Antibody Fv variants against acyl carrier protein

Target, acyl carrier protein (residues written without a prefix): MTKEEVFNKIADMVADQFSIDRDTIKGDLNFQNDLDADSIDFVEFVLSLESTFGTDISDEDAENIKTIDEAVDYVMSNADNK

Starting Fv (heavy chain H: and light chain L:, each numbered sequentially): VH: DVQLQESGPGLVKPSQSLSLTCSVTGYSISSGHRWNWIRQFPGNKLEWMGYIASSGSTDYNPSLKNRVSITRDTSKNQFFLKLNSVTAEDTARYYCTRGPSRFDYWGQGTLVTVSA VL: DIVMTQSQKFMSTSVGDRVSITCKASQNIKILLAWYQQKPGQSPKLLIYSISRRATGVPDRFTGSGSGTDFTLTINNMKSEDLADYFCQQYLGLLRTFGAGTKLELK

In silico complex, binder last:
């Protein structure tokens, strides 16, 4: 998958899960600052990423994923290893 | 406020196709979320049938194989269920719902009976 | 497929009681569990998600608990309007699946 394809898929998931307009989503969207979401909402999202891309995300890696671009970078690095 | 309303024929003959419409008000089906069909059988069992996402992407319950399709008309803010080759086992109350994972808005449901 | 099991089809109760409804998942579903209430003649209504989070407008007498594979919905101080069917649902798997439901009835 290309970086653009991964971005679009993650952005679709954010729109689906957090009830925001897909057209407003940019790569610098911060999961904690730009969404009205608590820690449990973020855990649900991380679990959705694991299921969608077939990868495990450690608690430490999840803490370092703060924006959509960072989530894309994580998936691109781990998709290449599989 | 978001509202969903099912409509369509209540009686369908075996081997024919079931077609239903969900009309949505208060939220654009192209702006976010997933738009689902869920049915409830006699005896209360619930079965997720599939969704169409705000992007137009679809996904279906594997047990329905190639019998199910979900489409939409974004200009009318409607999405549709088609279920082919129905049998008496497809008799159920059909709901349209909103949600990617857990379902926060439901229509009233429409009863579809499959009978000769 | 992830199978959701509600072992009790019916439960008899009285107004004022504490009632606990159980649900088991066939595998670890982490926190991705919801509960629905369905009153007679109505559509299901989202009650609880993420095991224990109440949906908007749900009274605090409804609580959810559990972890992994074993989950409980508890109704404190049962009211007559709480007589309904209750369903659990998992949303870890891409195929969303529901328990068969538990019906609360008056003694």
């Amino acid at each position: 998958m290309t970086k653009e394809e991964v971005f679009n898929k993650i952005a679709d998931m954010v729109a689906d899960q957090f009830s925001i307009d897909r057209d407003t989503i940019k790569g610098d969207l911060n999961f904690q600052n730009d969404l009205d979401a608590d820690s449990i909402d973020f855990v649900e999202f991380v679990l959705s990423l694991e299921s969608t891309f077939g990868t495990d995300i450690s608690d430490e890696d999840a803490e370092n994923i703060k924006t959509i671009d960072e989530a894309v970078d994580y998936v691109m690095s781990n998709a290449d290893n599989k | 406020d978001v509202q969903l309303q099912e409509s369509g024929p209540g009686l369908v003959k075996p081997s024919q196709s079931l077609s239903l419409t969900c009309s949505v008000t208060g939220y654009s089906i192209s702006s976010g979320h997933r738009w689902n069909w869920i049915r409830q059988f006699p005896g209360n069992k619930l079965e997720w049938m599939g969704y169409i996402a705000s992007s137009g992407s679809t996904d279906y319950n594997p047990s329905l194989k190639n019998r199910v399709s979900i489409t939409r008309d974004t200009s009318k803010n409607q999405f549709f269920l088609k279920l082919n080759s129905v049998t008496a086992e497809d008799t159920a109350r059909y709901y349209c719902t909103r949600g990617p994972s857990r379902f926060d808005y439901w229509g009233q449901g429409t009863l579809v009976t499959v009978s000769a | 497929d992830i199978v959701m099991t509600q072992s009790q089809k019916f439960m008899s109760t009285s107004v004022g009681d504490r009632v606990s409804i159980t649900c088991k998942a066939s595998q670890n579903i982490k926190i991705l569990l919801a509960w629905y209430q369905q009153k007679p003649g109505q559509s299901p209504k989202l009650l609880i998600y993420s095991i224990s989070r109440r949906a908007t407008g749900v009274p605090d007498r409804f609580t959810g608990s559990g972890s992994g594979t074993d989950f409980t919905l508890t109704i404190n101080n049962m009211k007559s309007e709480d007589l309904a069917d209750y369903f659990c649902q998992q949303y870890l798997g891409l195929l969303r699946t529901f328990g068969a439901g538990t019906k609360l009835e008056l003694k």

All structures and binding outcomes below were computed, and none was measured.

1. H:R34I + H:S54L. H:Arg34, in CDR-H1, lay against the target's Asp16 and formed a salt bridge with it, while H:Ser54, in CDR-H2, grazed the same residue. The predicted affinity of this variant trailed far behind that of the starting design, which remained the running best. No reliable complex emerged. Branched hydrocarbon side chains may have suited the surroundings of Asp16 poorly, though neither substitution was tested alone.

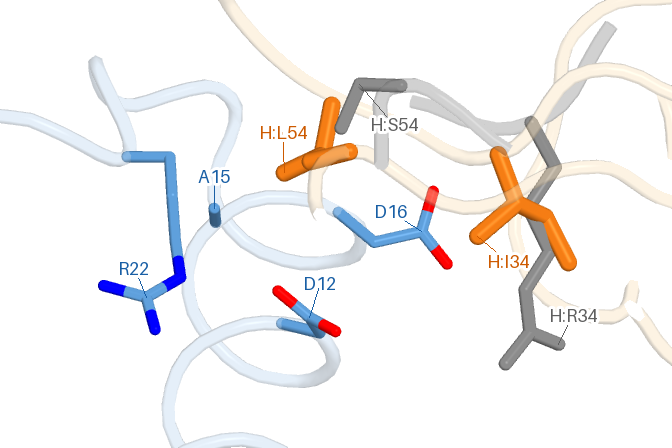
H:R34I + H:S54L near target Asp12, Ala15, Asp16 and Arg22, with old side chains gray, new ones orange and target residues blue. These views use one predicted model apiece and draw its polar contacts as dashes; some don't hold up in repeat predictions, and the text doesn't count them.

2. H:G32A. H:Gly32, in CDR-H1, made only glancing contact with Ala15 and Ile20. Predicted affinity went up, and the variant became the running best. H:Ala32 rested against Ser19, and H:Arg34 gained a backbone hydrogen bond to Asp16. The added methyl probably filled a small gap and may have steadied the loop.

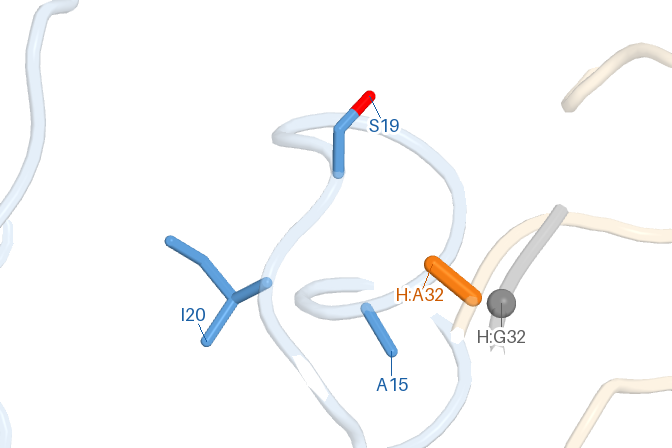
H:G32A with target Ala15, Ser19 and Ile20.

3. H:P100R. H:Pro100, in CDR-H3, sat against Asp16. The model suggested that this substitution left affinity far lower than before, and it was dropped. The binder could not be placed with confidence. With H:Arg34 already engaging Asp16, a second long, positive side chain may have caused crowding or repulsion.

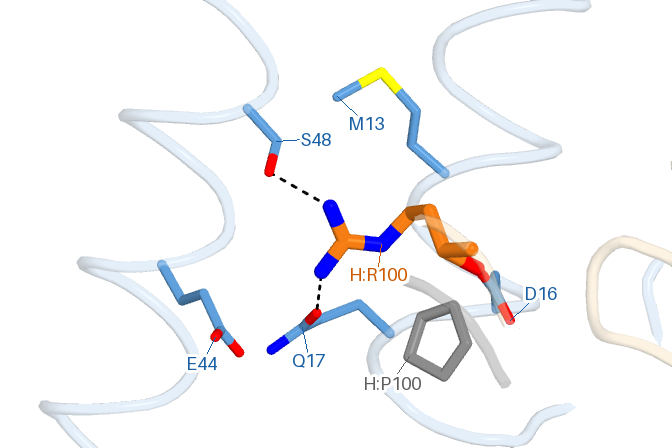
H:P100R with target Met13, Asp16, Gln17, Glu44 and Ser48.

4. L:Y91F. L:Tyr91, in CDR-L3, lay against Glu44 and hydrogen-bonded to it. Computationally, the variant bound very unfavorably compared with the running best and was set aside. Its binding geometry was unresolved. Only a hydroxyl had been removed, which suggested that, in this version of the interface, Glu44 needed a polar partner beside the ring.

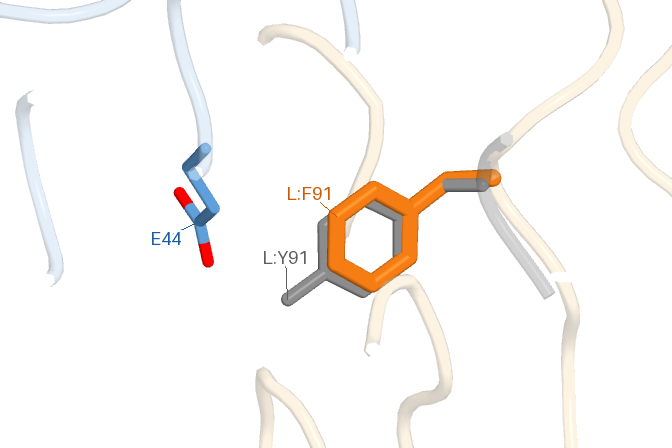
L:Y91F with target Glu44.

5. H:G99S + L:L32Q. H:Gly99, in CDR-H3, skimmed Asp16, and L:Leu32, in CDR-L1, leaned on Glu44 and Leu47. The predicted outcome for target engagement was essentially no change, so the running best stood. Both new residues kept their predecessors' contacts, although H:Arg34 lost its backbone hydrogen bond to Asp16. Glutamine could apparently cover this partly polar, partly hydrophobic patch much as leucine had.

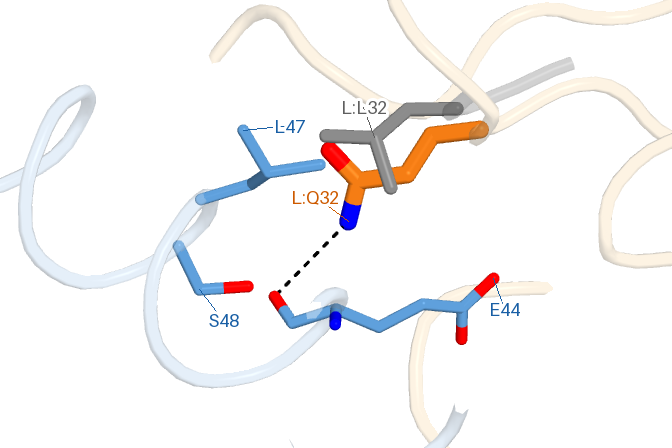
L:L32Q with target Glu44, Leu47 and Ser48.

6. H:S55P + L:G93S. H:Ser55, in CDR-H2, hydrogen-bonded to Asp12, and L:Gly93, in CDR-L3, brushed Ser51. The affinity predicted for the pair fell far short of the running best, and neither was kept. No trustworthy pose was found. Proline has neither a hydroxyl nor a backbone NH to offer Asp12, a plausible cause, but replacing the flexible glycine could also have strained CDR-L3.

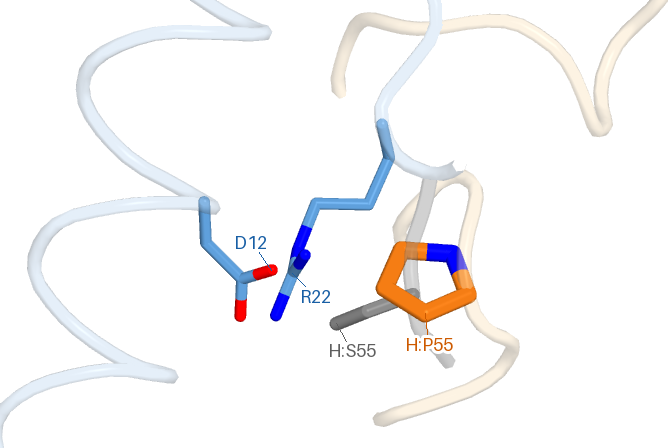
H:S55P with target Asp12 and Arg22.

7. H:S55Y + L:I31L. H:Ser55 supplied the hydrogen bond to Asp12, and L:Ile31, in CDR-L1, contacted Val43. Predicted affinity went sharply down, and the variant was discarded. The complex was too uncertain to interpret. Tyrosine carries its hydroxyl much farther out than serine and may have overshot Asp12, although the change in branching at L:31 could not be excluded.

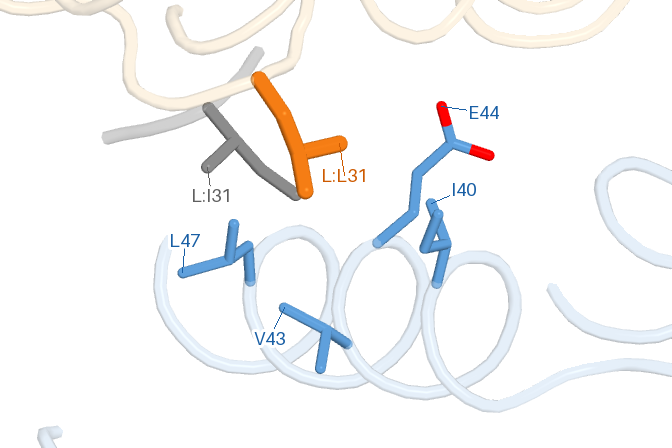
L:I31L with target Ile40, Val43, Glu44 and Leu47.

8. H:H33Y + L:I31R. H:His33, in CDR-H1, hydrogen-bonded to the Asp16 backbone and to Ser19, against which it also rested. L:Ile31 touched Val43. The model put affinity much lower than before, leaving the running best in place. It gave no dependable arrangement of the chains. Tyrosine may have been unable to reproduce the histidine's bonds, or arginine may have brought an unwelcome charge to a hydrophobic contact.

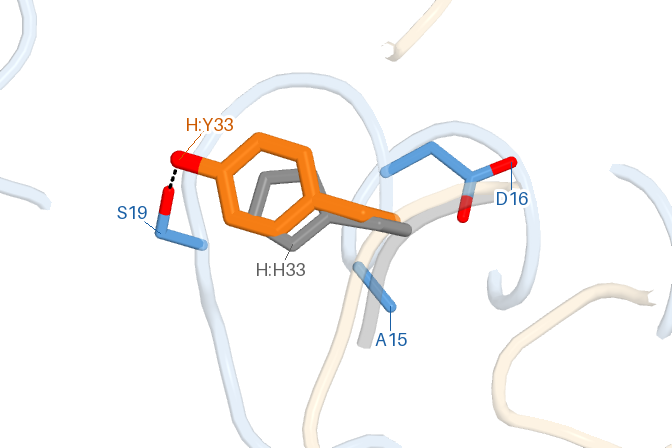
H:H33Y with target Ala15, Asp16 and Ser19.

9. H:S54A + L:I31F. H:Ser54 now lay at the fringe of Ala15 and Arg22, while L:Ile31 still met Val43. Computationally, this variant bound favorably compared with the running best and replaced it. L:Phe31 spread across Ile40, Val43, Glu44 and Leu47. H:Ala54 only grazed Arg22, but H:Ser55 settled against that residue. L:Ser50 and L:Tyr91 lost their hydrogen bonds to Glu44, and the tyrosine also lost its packing there. Broader hydrophobic coverage may have outweighed these losses, though the phenylalanine's share of the gain was not isolated.

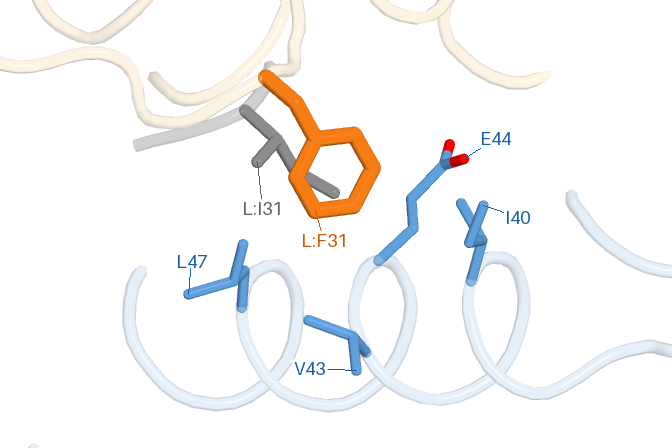
L:I31F with target Ile40, Val43, Glu44 and Leu47.

10. L:L32Y + L:R53P. L:Leu32 contacted Glu44 and Leu47. L:Arg53, in CDR-L2, formed salt bridges with Asp38 and Asp41 and lay along Ile40. The modelled outcome for engagement was a large loss, and the pair was dropped. No credible complex was obtained. Proline could not have kept those salt bridges, and tyrosine may have been too bulky beside L:Phe31, so either could have been responsible.

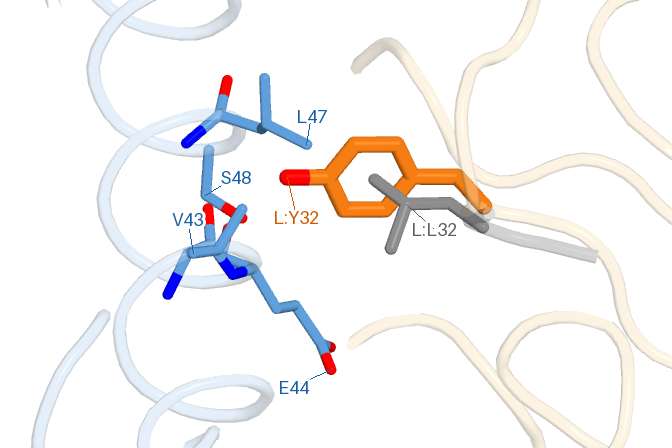
L:L32Y, with the variant laid onto the earlier design's pose, near target Val43, Glu44, Leu47 and Ser48.

11. H:R102Y + L:S50T. H:Arg102, in CDR-H3, formed a salt bridge with Glu44, which L:Ser50, in CDR-L2, now only skirted. The predicted affinity trailed that of the running best, and neither substitution was retained. H:Tyr102 hardly reached Glu44, L:Thr50 brushed Ile40 and Glu44, and H:His33 lost its bond to the Asp16 backbone. Losing the positive partner of Glu44 seemed the likeliest explanation.

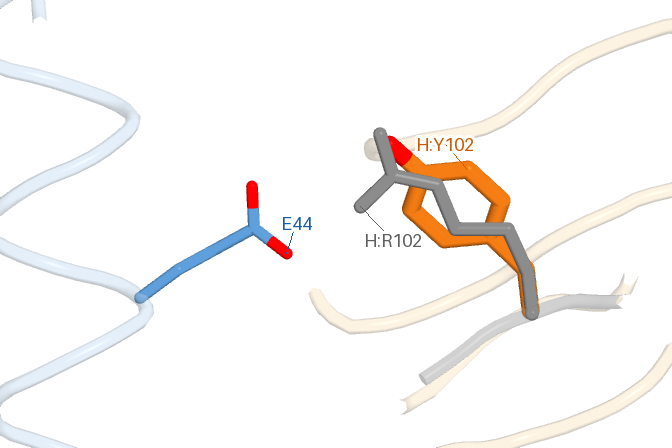
H:R102Y with target Glu44.

12. H:H33T + H:S101N. H:His33 made a backbone-to-backbone hydrogen bond with Ala15, bonded to the Asp16 backbone, and both bonded to and rested on Ser19. H:Ser101, in CDR-H3, lightly touched Asp16 and Glu44. Computed affinity dropped steeply, so the running best was unchanged. The pose was indeterminate. Threonine was probably too short to maintain the histidine's network, but the larger asparagine may also have contributed.

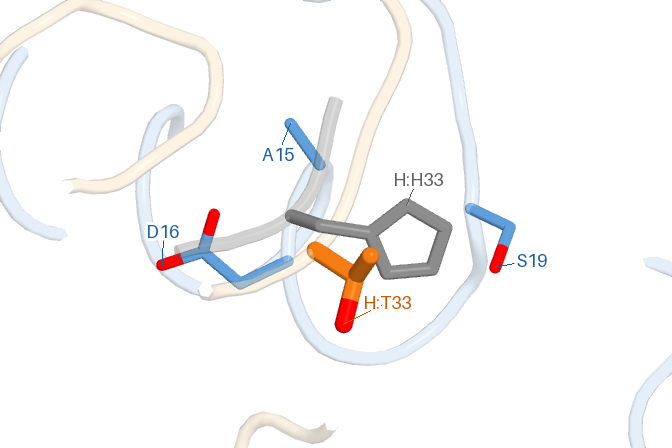
H:H33T with target Ala15, Asp16 and Ser19.

13. H:S55R. H:Ser55 hydrogen-bonded to Asp12 and lay against Arg22. The model suggested far lower affinity than before, and the substitution was rejected. H:Arg55 made a salt bridge with Asp12 but brought its charge close to Arg22. Elsewhere, L:Leu94 lost contact with Thr52, while H:Ala32 met Ala15, L:Lys30 paired with Glu50 and L:Ser50 bonded to Glu44. Repulsion and bulk probably outweighed these gains. Together with the proline and tyrosine variants, this pointed to a site suited to a small hydrogen-bond donor.

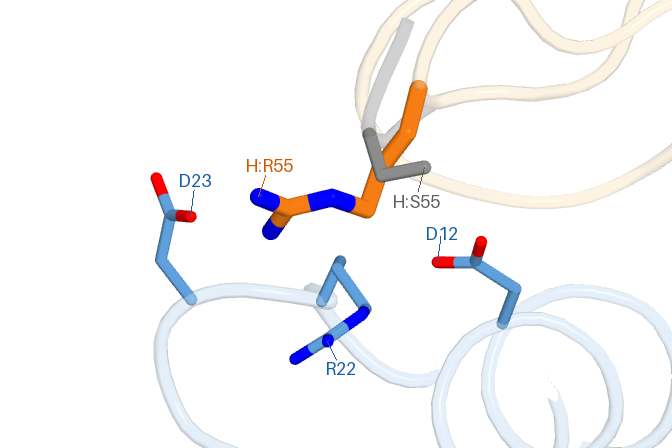
H:S55R with target Asp12, Arg22 and Asp23.

14. H:R34A + H:P100Q. H:Arg34 held Asp16 through a salt bridge, packing and a backbone hydrogen bond, and H:Pro100 also lay against it. Computationally, the variant bound favorably and became the running best. H:Ala34 kept only the backbone bond, while H:Gln100 pressed against Asp16 and added a backbone bond of its own. H:His33 gained packing and another hydrogen bond with Asp16, and H:Ala32 met Ala15. The His33 backbone bond from the heavy chain to Ala15 was lost, as was the H:Ser55 contact with Arg22. Alanine may have opened room for neutral partners around Asp16, as the branched isoleucine of variant 1 perhaps had not. The gain belonged to the pair, and the salt bridge proved dispensable in this combination.

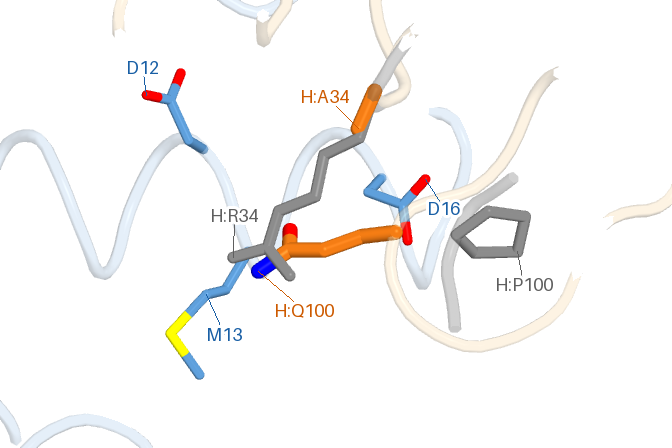
H:P100Q + H:R34A, with the old binder laid onto the new pose, near target Asp12, Met13 and Asp16.

15. H:A32L + L:L92S. H:Ala32 sat against Ala15, and L:Leu92, in CDR-L3, made a backbone hydrogen bond to Ser51. The predicted outcome for engagement was a heavy loss, and the variant was set aside. H:Leu32 reached Ser19 and Ile20, but H:His33 lost its Asp16 packing and its bond to Ser19. L:Ser92 only skimmed Ser51, and L:Leu94 left Thr52. Leucine may have displaced its neighbor in CDR-H1, although the loosened CDR-L3 could equally have mattered.

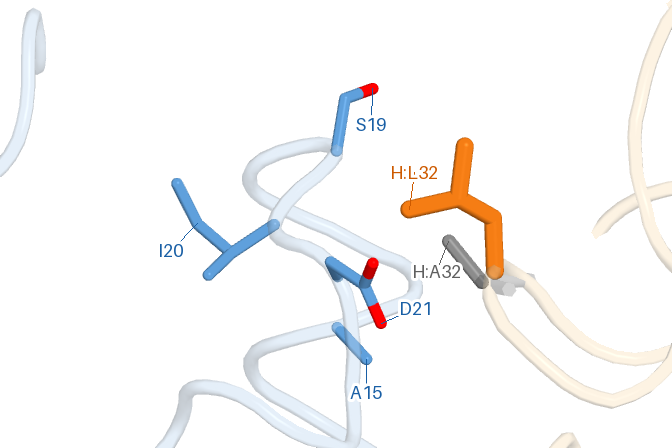
H:A32L with target Ala15, Ser19, Ile20 and Asp21.

16. H:S57D. H:Ser57, in CDR-H2, made marginal contact with Asp12. The predicted affinity roughly equaled that of the running best, which was kept. H:Asp57 placed a negative charge near Asp12, and H:Ala34 lost its backbone bond to Asp16. The contacts did not explain the absence of a penalty, though solvent may have screened the charges at this edge.

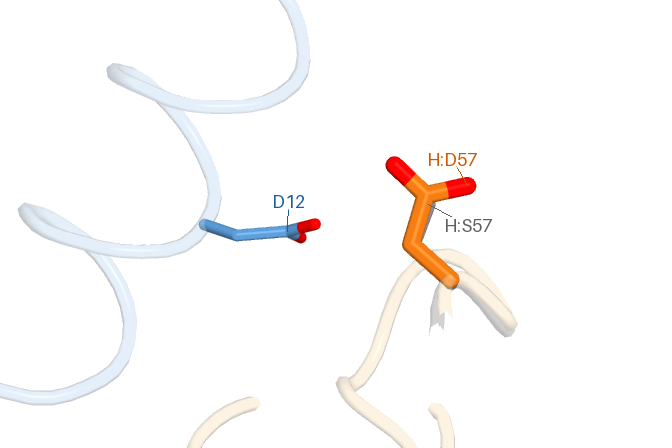
H:S57D with target Asp12.

17. H:Q100R + L:F31I. H:Gln100 contacted Asp16 and made a backbone bond to it, while L:Phe31 covered Ile40, Val43, Glu44 and Leu47. Predicted affinity stayed about flat, and the running best stood. H:Arg100 kept the Asp16 contacts, lay against Met13 and hydrogen-bonded to Thr52. L:Ile31 only grazed Val43, Glu44 and Leu47, but L:Ser50 and L:Tyr91 regained their bonds to Glu44. H:Ala34 lost its Asp16 bond, and H:Ala53 and H:Ala54 left Asp12 and Arg22, respectively. Gains and losses may have canceled. Arginine was tolerated here, unlike in variant 3, possibly because H:Arg34 was gone.

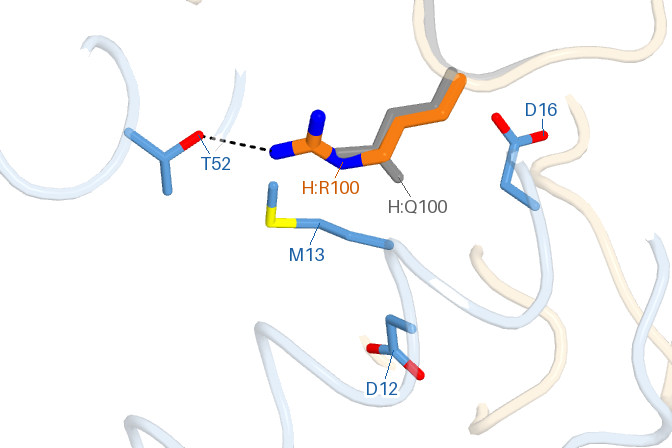
H:Q100R with target Asp12, Met13, Asp16 and Thr52.

The overall best was variant 14, carrying H:G32A + H:R34A + H:S54A + H:P100Q + L:I31F. Its complex was modelled with confidence, and its predicted binding was far better than that of the starting design.

Final sequence: VH: DVQLQESGPGLVKPSQSLSLTCSVTGYSISSAHAWNWIRQFPGNKLEWMGYIAASGSTDYNPSLKNRVSITRDTSKNQFFLKLNSVTAEDTARYYCTRGQSRFDYWGQGTLVTVSA VL: DIVMTQSQKFMSTSVGDRVSITCKASQNIKFLLAWYQQKPGQSPKLLIYSISRRATGVPDRFTGSGSGTDFTLTINNMKSEDLADYFCQQYLGLLRTFGAGTKLELK

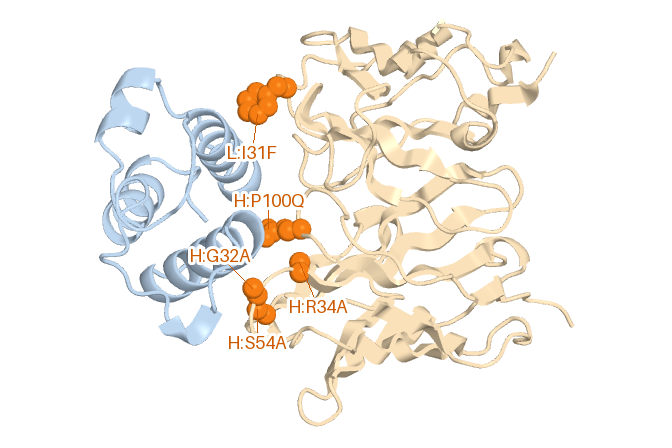
The whole final complex, with the target pale blue, the binder pale orange and side chains that differ from the start as orange spheres.

On the heavy-chain side, the predictions favored surrounding Asp16 with hydrogen bonds, through histidine at H:33, which also held Ser19, and glutamine at H:100 combined with alanine at H:34. They favored small residues nearby: alanine at H:32 against Ala15, alanine at H:54 against Arg22, and serine at H:55 to bond with Asp12.

Across Ile40, Val43, Glu44 and Leu47, they favored phenylalanine at L:31 beside a medium-sized side chain at L:32, although isoleucine at L:31 did comparably alongside H:Arg100. The best design retained arginines at H:102 for Glu44 and at L:53 for Asp38 and Asp41, tyrosine at L:91, and leucines at L:92 and L:94 by Ser51 and Thr52.

The predictions disfavored positive charge at H:55 beside Arg22, arginines at both H:34 and H:100, and removal of the L:Tyr91 hydroxyl while it bonded to Glu44. With less certainty, because the substitutions came in pairs, they also argued against replacing H:His33, adding bulk at H:32 or L:32, putting proline at H:55, and giving up the arginines at H:102 or L:53.